Mutational analysis of a nanobody designed against a YgjP-like metallopeptidase domain

The target is a YgjP-like metallopeptidase domain-containing protein from the Parcubacteria group.

Target sequence: MWFVRGKKKVARRQSRRAPARDAHYAEYKEHAREIITARVAYWNQTYQFSYGRIAIKNQRRCWGSCSEKQNLNFNYKIIFLPEALMDYVVVHELCHLAELNHSKHFWAEVAKSFPEYKEHARHLERITHVPARGFPSSVVATQEILA

Starting nanobody, numbered sequentially along the chain: EVQLVESGGGLVQPGGSLRLSCAASGRTSDLIEMAWFRQAPGQEREFVAGIYVNIGGTLYADSVRGRFTNSRDNSKNTLYLQMNSLRAEDTAVYYCAASEDILEGPEWDASDFQYWGQGTLVTVSS

Co-folded model of the target and the binder:
């Protein structure tokens, strides 16, 4: 998943369906908050990290992020993913509470819950609405990092 | 590598009911969305009803809302369409469809689906 691969060039391409996307997000936002909050609490039993707020977003190319202020942000659409993949996104952002970059230490934390995290990252990339049309980065879907 | 098989079609009088089934087999764990489409002779396939596999949320075309109910039995990987208060205009071949992609927005189109069944005929006639 790429942040900003929409390139500043075609800045903020306005979708002709923005009202429909806004309505879909509004319809599912609170359900997503309920599900995601429960999954964060469930997985955090393993990690016992402290975190600030959970925010539900509607970003086109970001599944989740974690800020330096320990706020966890999730795209509402992760609730539509297969459960293991949704949980992978949840754990990925939780582990940013220990390590903001994607160091070996970060991945060691992720691996406590998802030892096959590389397979999940590849699967998540295949599901993305933005096609993997040879966009520059061959780096895995860790593009949801920048909190 | 996902196979979909529809059943339950048949002849029914106006005002009657039918229940369609769609059995999914193969690699079903990656499915995200399932839907029913229908096609009357000389028409394009049109969306009837859909479901988000993981959360069970349902969508309906306006022409069937309130009369049709979409549901899924995850333990059997089977999608159901309960059709009540049937009308002559509901006559069509009904197709089950499934997708491994998340579709943007609330509009589902046949071109967004990767897997299709072979269809089951529903005829509503007196």
């Amino acid at each position: 998943m790429w942040f900003v691969r929409g390139k500043k060039k075609v800045a903020r391409r306005q979708s002709r369906r923005a009202p429909a996307r806004d309505a879909h997000y509004a319809e599912y936002k609170e359900h997503a908050r309920e599900i995601i909050t429960a999954r964060v609490a469930y997985w955090n039993q393993t990690y016992q990290f402290s975190y600030g707020r959970i925010a539900i977003k509607n970003q086109r190319r970001c599944w989740g992020s974690c800020s330096e202020k320990q706020n966890l942000n999730f795209n509402y659409k992760i609730i539509f993913l297969p459960e293991a993949l949704m949980d992978y996104v949840v754990v990925h952002e939780l582990c940013h509470l220990a390590e903001l970059n994607h160091s070996k230490h970060f991945w060691a934390e992720v691996a406590k819950s998802f030892p096959e995290y590389k397979e999940h990252a590849r699967h998540l990339e295949r599901i993305t609405h933005v096609p993997a049309r040879g966009f520059p980065s061959s780096v895995v879907a860790t593009q949801e990092i920048l909190a | 590598e996902v196979q979909l098989v529809e059943s339950g079609g048949g002849l029914v009088q106006p005002g009657g009911s039918l229940r369609l089934s769609c059995a999914a087999s193969g690699r079903t764990s990656d499915l995200i969305e399932m839907a029913w489409f229908r096609q009357a002779p000389g028409q394009e396939r049109e969306f009837v009803a859909g479901i988000y596999v993981n959360i069970g949320g349902t969508l309906y075309a306006d022409s069937v809302r309130g009369r049709f109910t979409n549901s899924r039995d995850n333990s059997k990987n089977t999608l159901y369409l309960q059709m009540n208060s049937l009308r002559a205009e509901d006559t069509a071949v009904y197709y089950c469809a499934a997708s491994e992609d998340i579709l943007e927005g609330p509009e589902w189109d046949a071109s967004d689906f990767q897997y299709w069944g072979q269809g089951t005929l529903v005829t509503v006639s007196s």

All structures and outcomes described here are computed predictions, and none has been checked by experiment.

The first mutant, S29F/E107D, is predicted to be severely damaging. In the starting design, which serves as the current lead, S29 of CDR1 only grazes target P82, and E107 of CDR3 only grazes target R17. The mutant cannot be placed reliably on the target, a result that such marginal contacts do not explain.

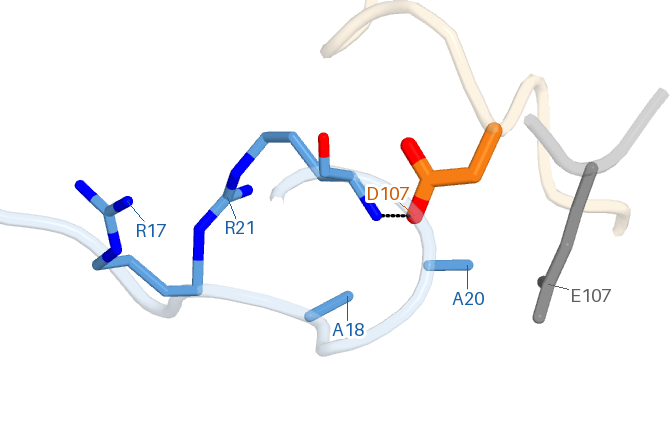
E107D beside target R17, A18, A20 and R21, with the old side chain gray, the new one orange and target residues blue. In every panel, a dashed line is a polar contact in that particular model; the discussion ignores those that don't recur across predictions.

For I102G/E104D, predicted affinity is much lower. In CDR3, I102 packs against target W63, F80, L81 and I127, while E104 forms salt bridges with target R60 and K77. Glycine removes the hydrophobic side chain, and aspartate shortens the reach of the charge. Either could explain why no dependable binding mode emerges.

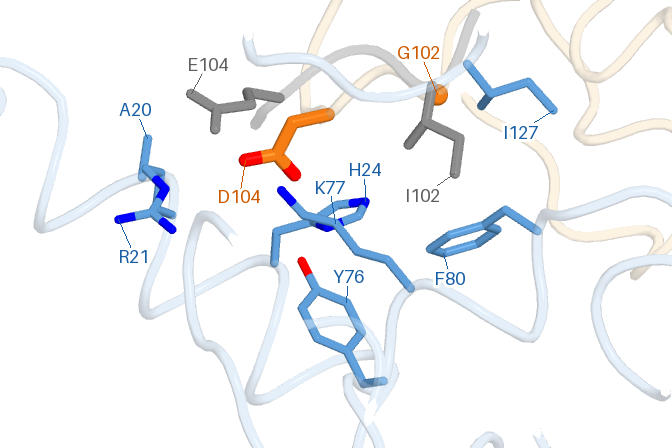
I102G/E104D laid onto the earlier pose, near target H24, K77, F80 and I127.

The CDR2 pair Y52F/G57S is expected to hurt badly. Y52 hydrogen-bonds to target H24 and packs against target Y28 and F80, whereas G57 scarcely reaches Y28. Phenylalanine keeps the ring but lacks the hydroxyl, so the hydrogen bond may matter. The mutant's placement is uncertain, however, and the two mutations cannot be separated here.

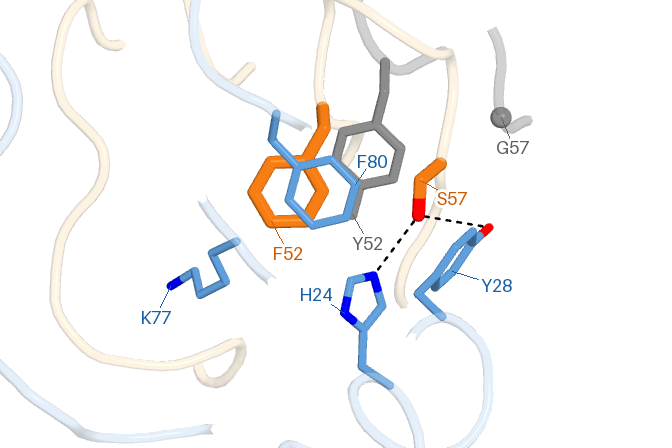
Y52F/G57S with target H24, Y28, K77 and F80.

Y52M has a strongly negative predicted effect. Methionine is hydrophobic, but offers neither a flat ring for target Y28 and F80 nor a hydroxyl for target H24. No credible complex is obtained, which suggests that nonpolar bulk alone is insufficient at this position.

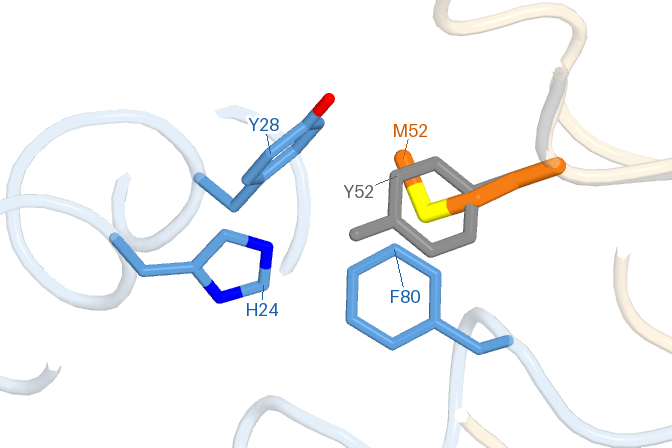
Y52M laid onto the earlier pose, beside target H24, Y28 and F80.

With Y52D, predicted affinity is again far lower, and the binding mode is unresolved. Aspartate can accept hydrogen bonds, but it is probably too short to replace tyrosine's link to target H24, and it brings a charge to the aromatic surface of target Y28 and F80.

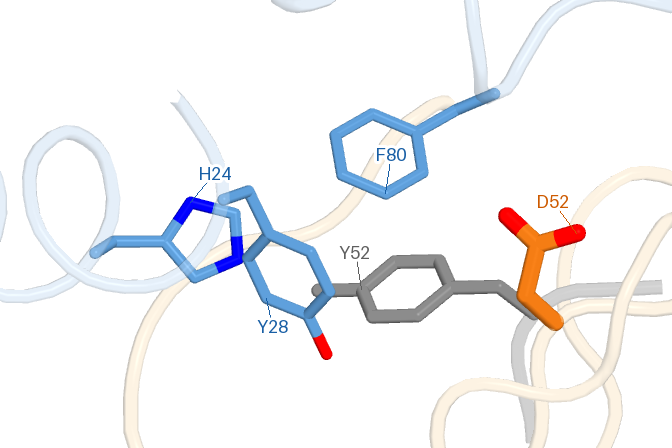
Y52D laid onto the earlier pose, next to target H24, Y28 and F80.

The CDR3 mutant D101N/G105E is predicted to be advantageous and becomes the current lead. Like the aspartate before it, N101 brushes target R126 and I127, and it now also brushes T128. G105 lay lightly against target R21 and H24, whereas E105 forms a salt bridge with target R60. Nearby, binder E104 gains packing against R60, and both L103 and E104 gain backbone hydrogen bonds to target K77. The added charge pairing and better seating of the loop plausibly contribute, although neither mutation is tested alone.

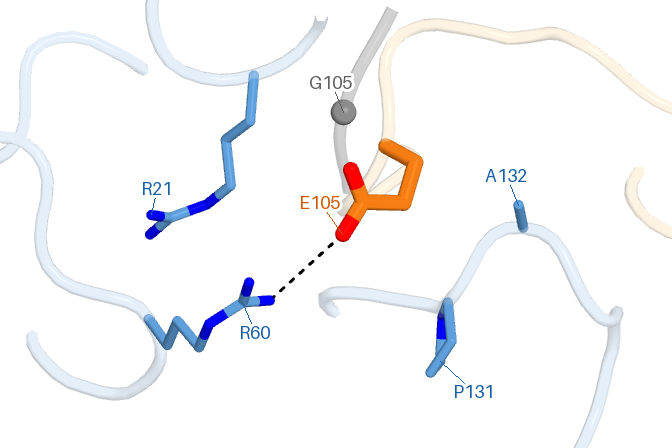
G105E near target R21, R60, P131 and A132, with the old binder laid onto the new pose.

L103D is expected to hurt severely. L103 hydrogen-bonds to target K77 through its backbone, which aspartate could in principle also do, yet the mutant has no trustworthy placement. One possibility is that a carboxylate is poorly accommodated beside the nonpolar target residues V130 and P131.

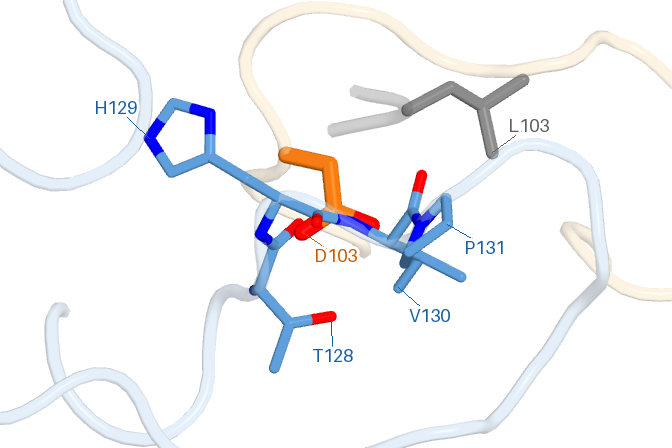
L103D laid onto the earlier pose, alongside target T128, H129, V130 and P131.

D30Q/E104Q is predicted to be tolerated, with essentially no change, and the current lead stays. Q30 in CDR1 packs against target H123 as aspartate did. Q104 loses the salt bridge with target R60 and the contact with V130, but keeps the packing on R60 and H129 and the backbone hydrogen bond to K77. In this pose, the length and polarity of residue 104 may matter more than its charge.

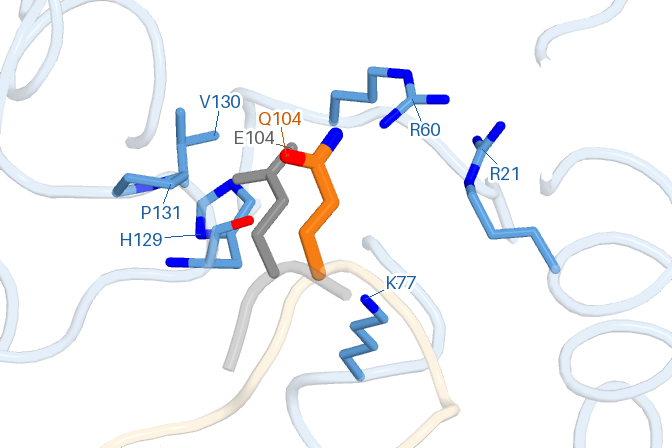
E104Q among target R21, R60, K77, H129, V130 and P131.

The predicted effect of I32Y is strongly negative. I32 in CDR1 sits against a hydrophobic patch formed by target F80, P82 and I127. No reliable complex is found with tyrosine, whose larger, rigid ring and hydroxyl probably do not fit the space that isoleucine occupies.

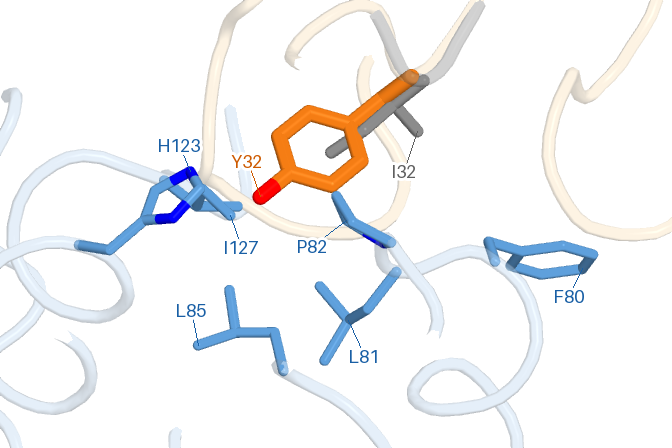
I32Y laid onto the earlier pose, facing target F80, L81, P82, H123 and I127.

E33V/Q114A is expected to help, and both mutations are carried into the current lead. Neither position 33 in CDR1 nor position 114 in CDR3 contacts the target consistently, before or after mutation, but the pose shifts. Binder N54 exchanges a hydrogen bond to the backbone of target F80 for one to that of I79. Binder E104 stops packing on target R60, instead packing on H24 and forming a salt bridge with K77, while binder L103 loses its backbone bond to K77. The benefit is presumably indirect, perhaps arising from loop conformation.

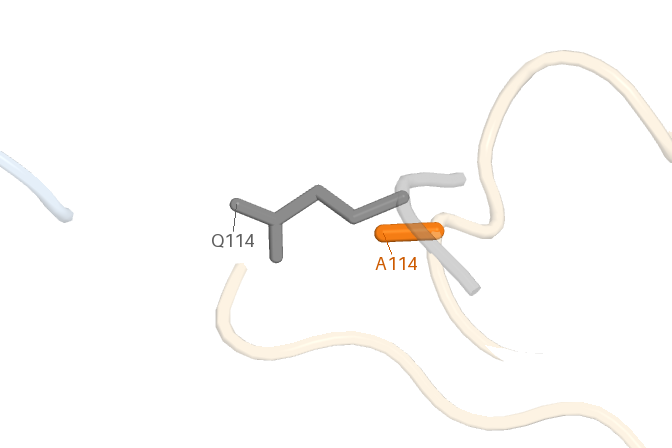
Q114A, with no target residue close enough to be drawn.

I55V/W108L gives much lower predicted affinity. I55 in CDR2 packs against target Y28, I79 and F80, and the shorter valine no longer reaches Y28. Although binder I102 gains contact with target L81, N54 loses its bond to target I79 and E104 its packing on target H24. Position 108 in CDR3 has no persistent target contact with either residue, but the tryptophan could support the loop, so the valine need not be the sole cause.

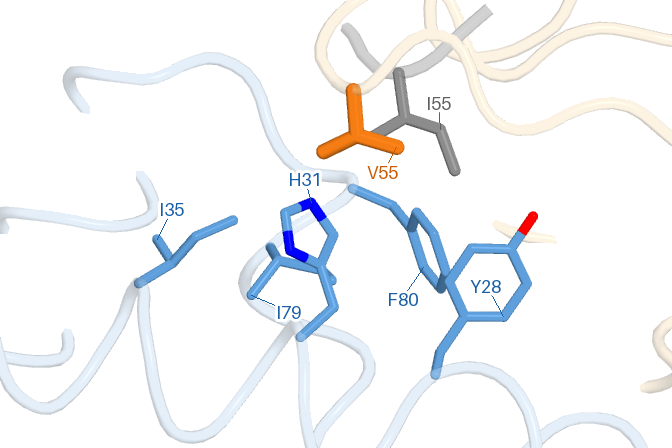
I55V with target Y28, H31, I35, I79 and F80.

I55L/P106T is predicted to be damaging. Leucine keeps the contacts of I55 and adds target H31, but binder N54 again loses its bond to the backbone of target I79. In CDR3, threonine gives up the packing of P106 on target A20, along with proline's rigidity. Either altered branching at 55 or a looser CDR3 might outweigh the extra contact.

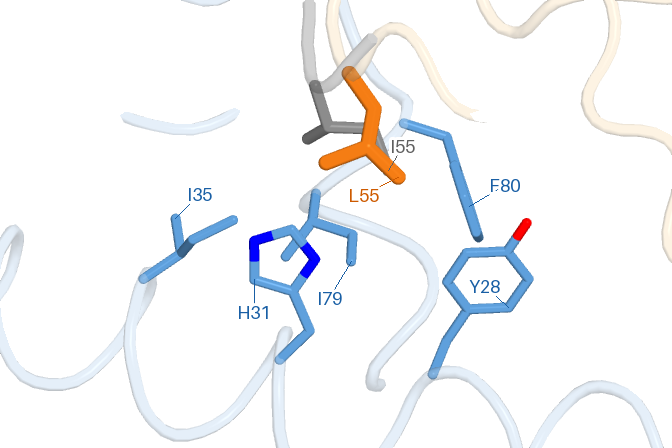
I55L with target Y28, H31, I35, I79 and F80.

Y52N is expected to hurt greatly. Asparagine still touches target F80, but loses both the hydrogen bond to H24 and the packing on Y28, and binder N54 switches its backbone partner from target I79 to F80. Taken with the earlier substitutions, this suggests that position 52 needs ring packing and a far-reaching polar group together.

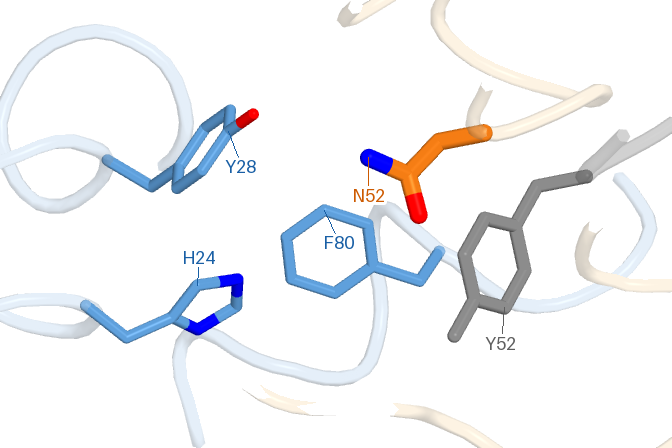
Y52N beside target H24, Y28 and F80.

For D109F/D112T, predicted affinity is about unchanged, and the current lead is retained. Neither CDR3 position engages the target steadily with the old or new residue. The removal of both negative charges therefore appears to be tolerated, and the added aromatic ring finds no stable partner on the target.

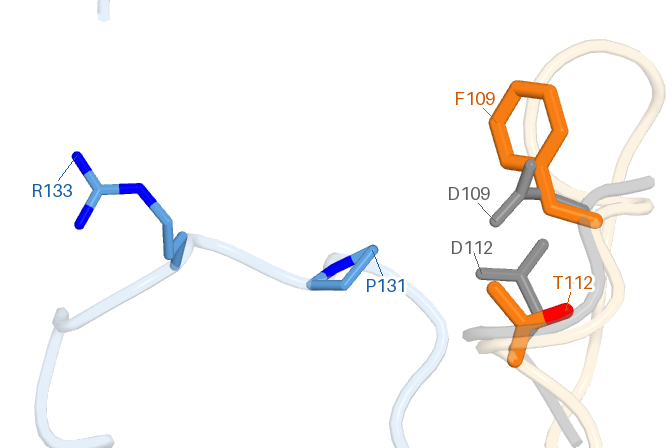
D109F/D112T near target P131 and R133.

N101T/I102F is predicted to be highly damaging. Residue 101 remains only loosely associated with target R126, I127 and H129, with threonine also grazing P131. I102 packs against target W63, K77, F80 and I127, whereas phenylalanine keeps only K77 and F80. The pose shifts, separating binder I32 from target F80 and binder E104 from target H24. The ring may be too bulky for this site, though the threonine could also contribute.

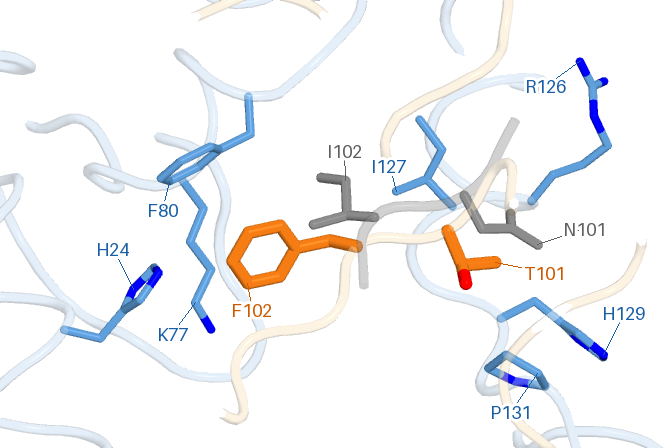
N101T/I102F near target K77, F80, R126, I127, H129 and P131.

Y52W/E104H has a large negative predicted effect. Tryptophan retains target F80 but loses Y28 and the hydrogen bond to H24, suggesting that a larger aromatic group cannot reproduce tyrosine's geometry. Histidine at 104 gives up the packing on target H24 and K77 and the salt bridge with K77, resting on P131 instead. Both losses may count.

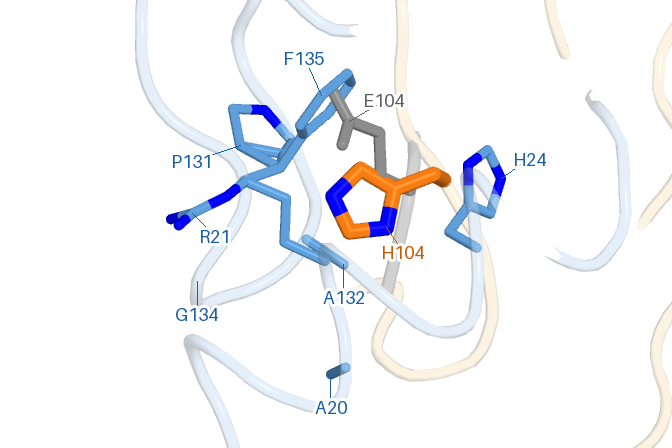
E104H near target R21, H24, P131 and A132.

G57S on its own is predicted to be advantageous and enters the current lead. Where glycine hardly reached target Y28, serine packs against it and forms a hydrogen bond, apparently supplying a small polar partner for the tyrosine. Elsewhere, binder N54 gains contact with target E83, I102 with target H129, and E104 forms a main-chain hydrogen bond with target V130. This points to Y52F as the likelier problem in Y52F/G57S, although the background has since changed.

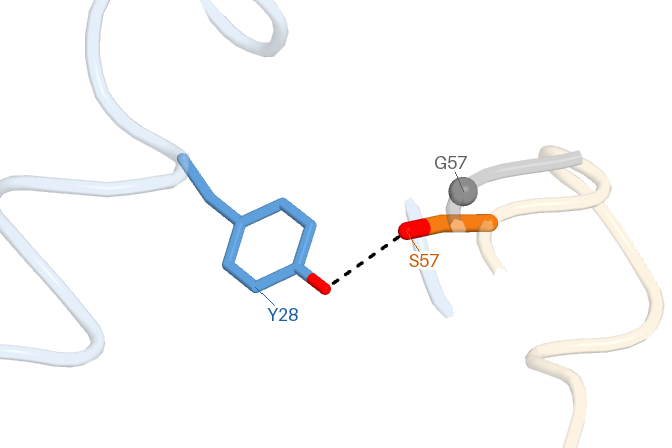
G57S beside target Y28.

With I102F/E104N, predicted affinity is lower. Phenylalanine again keeps only target K77 and F80, losing W63, I127, H129 and the main-chain hydrogen bonds with T128 and V130. The shorter, neutral N104 merely skims target H24, Y76 and K77, without glutamate's salt bridge to K77, packing on P131 and A132, or main-chain bond to V130. Binder P106 gains contact with target A20, but N101 detaches from target T128 and N54 from target E83. CDR3 thus seems to lose its hold on the target loop, through either mutation or both.

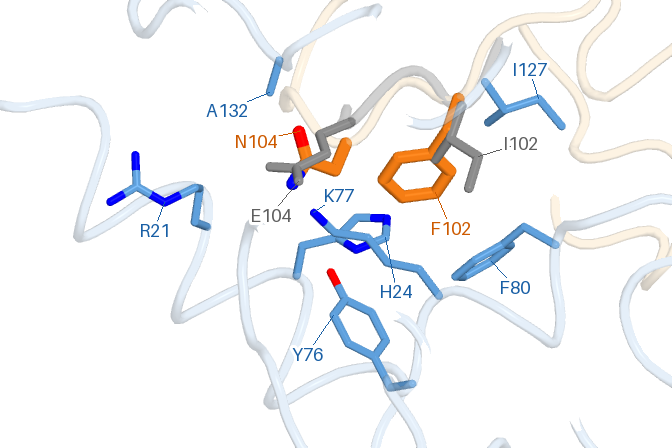
I102F/E104N among target H24, Y76, K77, F80, I127 and A132.

The best design overall carries E33V/G57S/D101N/G105E/Q114A. Its interface is modelled with confidence, and its predicted affinity is much higher than that of the starting nanobody.

Final sequence: EVQLVESGGGLVQPGGSLRLSCAASGRTSDLIVMAWFRQAPGQEREFVAGIYVNIGSTLYADSVRGRFTNSRDNSKNTLYLQMNSLRAEDTAVYYCAASENILEEPEWDASDFAYWGQGTLVTVSS

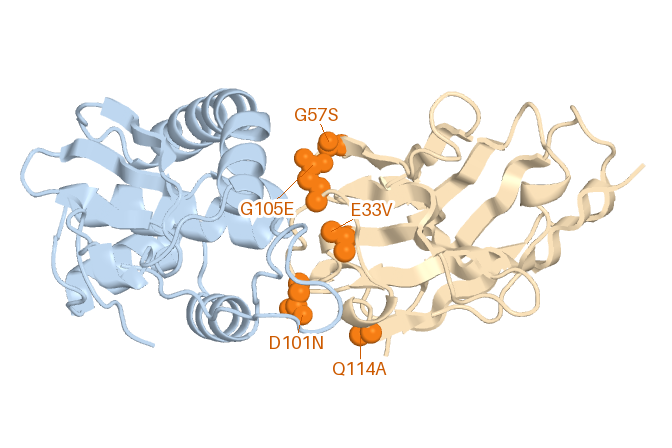
The final complex, with the target pale blue, the binder pale orange and side chains that differ from the start shown as orange spheres.

The predictions favor a binder that surrounds target F80 with closely fitted side chains: isoleucine at 32, 55 and 102, and tyrosine at 52, which also packs on target Y28 and hydrogen-bonds to H24. Small polar residues complete CDR2, with N54 bonding to the backbone of target I79 and L81, and S57 to Y28.

In CDR3, they favor close association with the target loop from T128 to R133. Binder N101 hydrogen-bonds to T128, the main chain at 102 and 104 pairs with that of the target, and a nonpolar L103 rests on V130. Position 104 suits a long polar side chain, with glutamate pairing with target K77 and glutamine tolerated in an earlier pose. Binder E105 ends up against target H24 and near the like-charged E27, so its original salt bridge is not a lasting requirement. Away from the interface, V33 and A114 are favored as a pair, while 109 and 112 appear permissive.

The predictions argue against replacing Y52, placing a large aromatic residue at 32 or introducing an acid at 103. Less directly, since these mutations come only in pairs, they also discourage changing the size or branching of I55 and I102, and putting aspartate, asparagine or histidine at 104.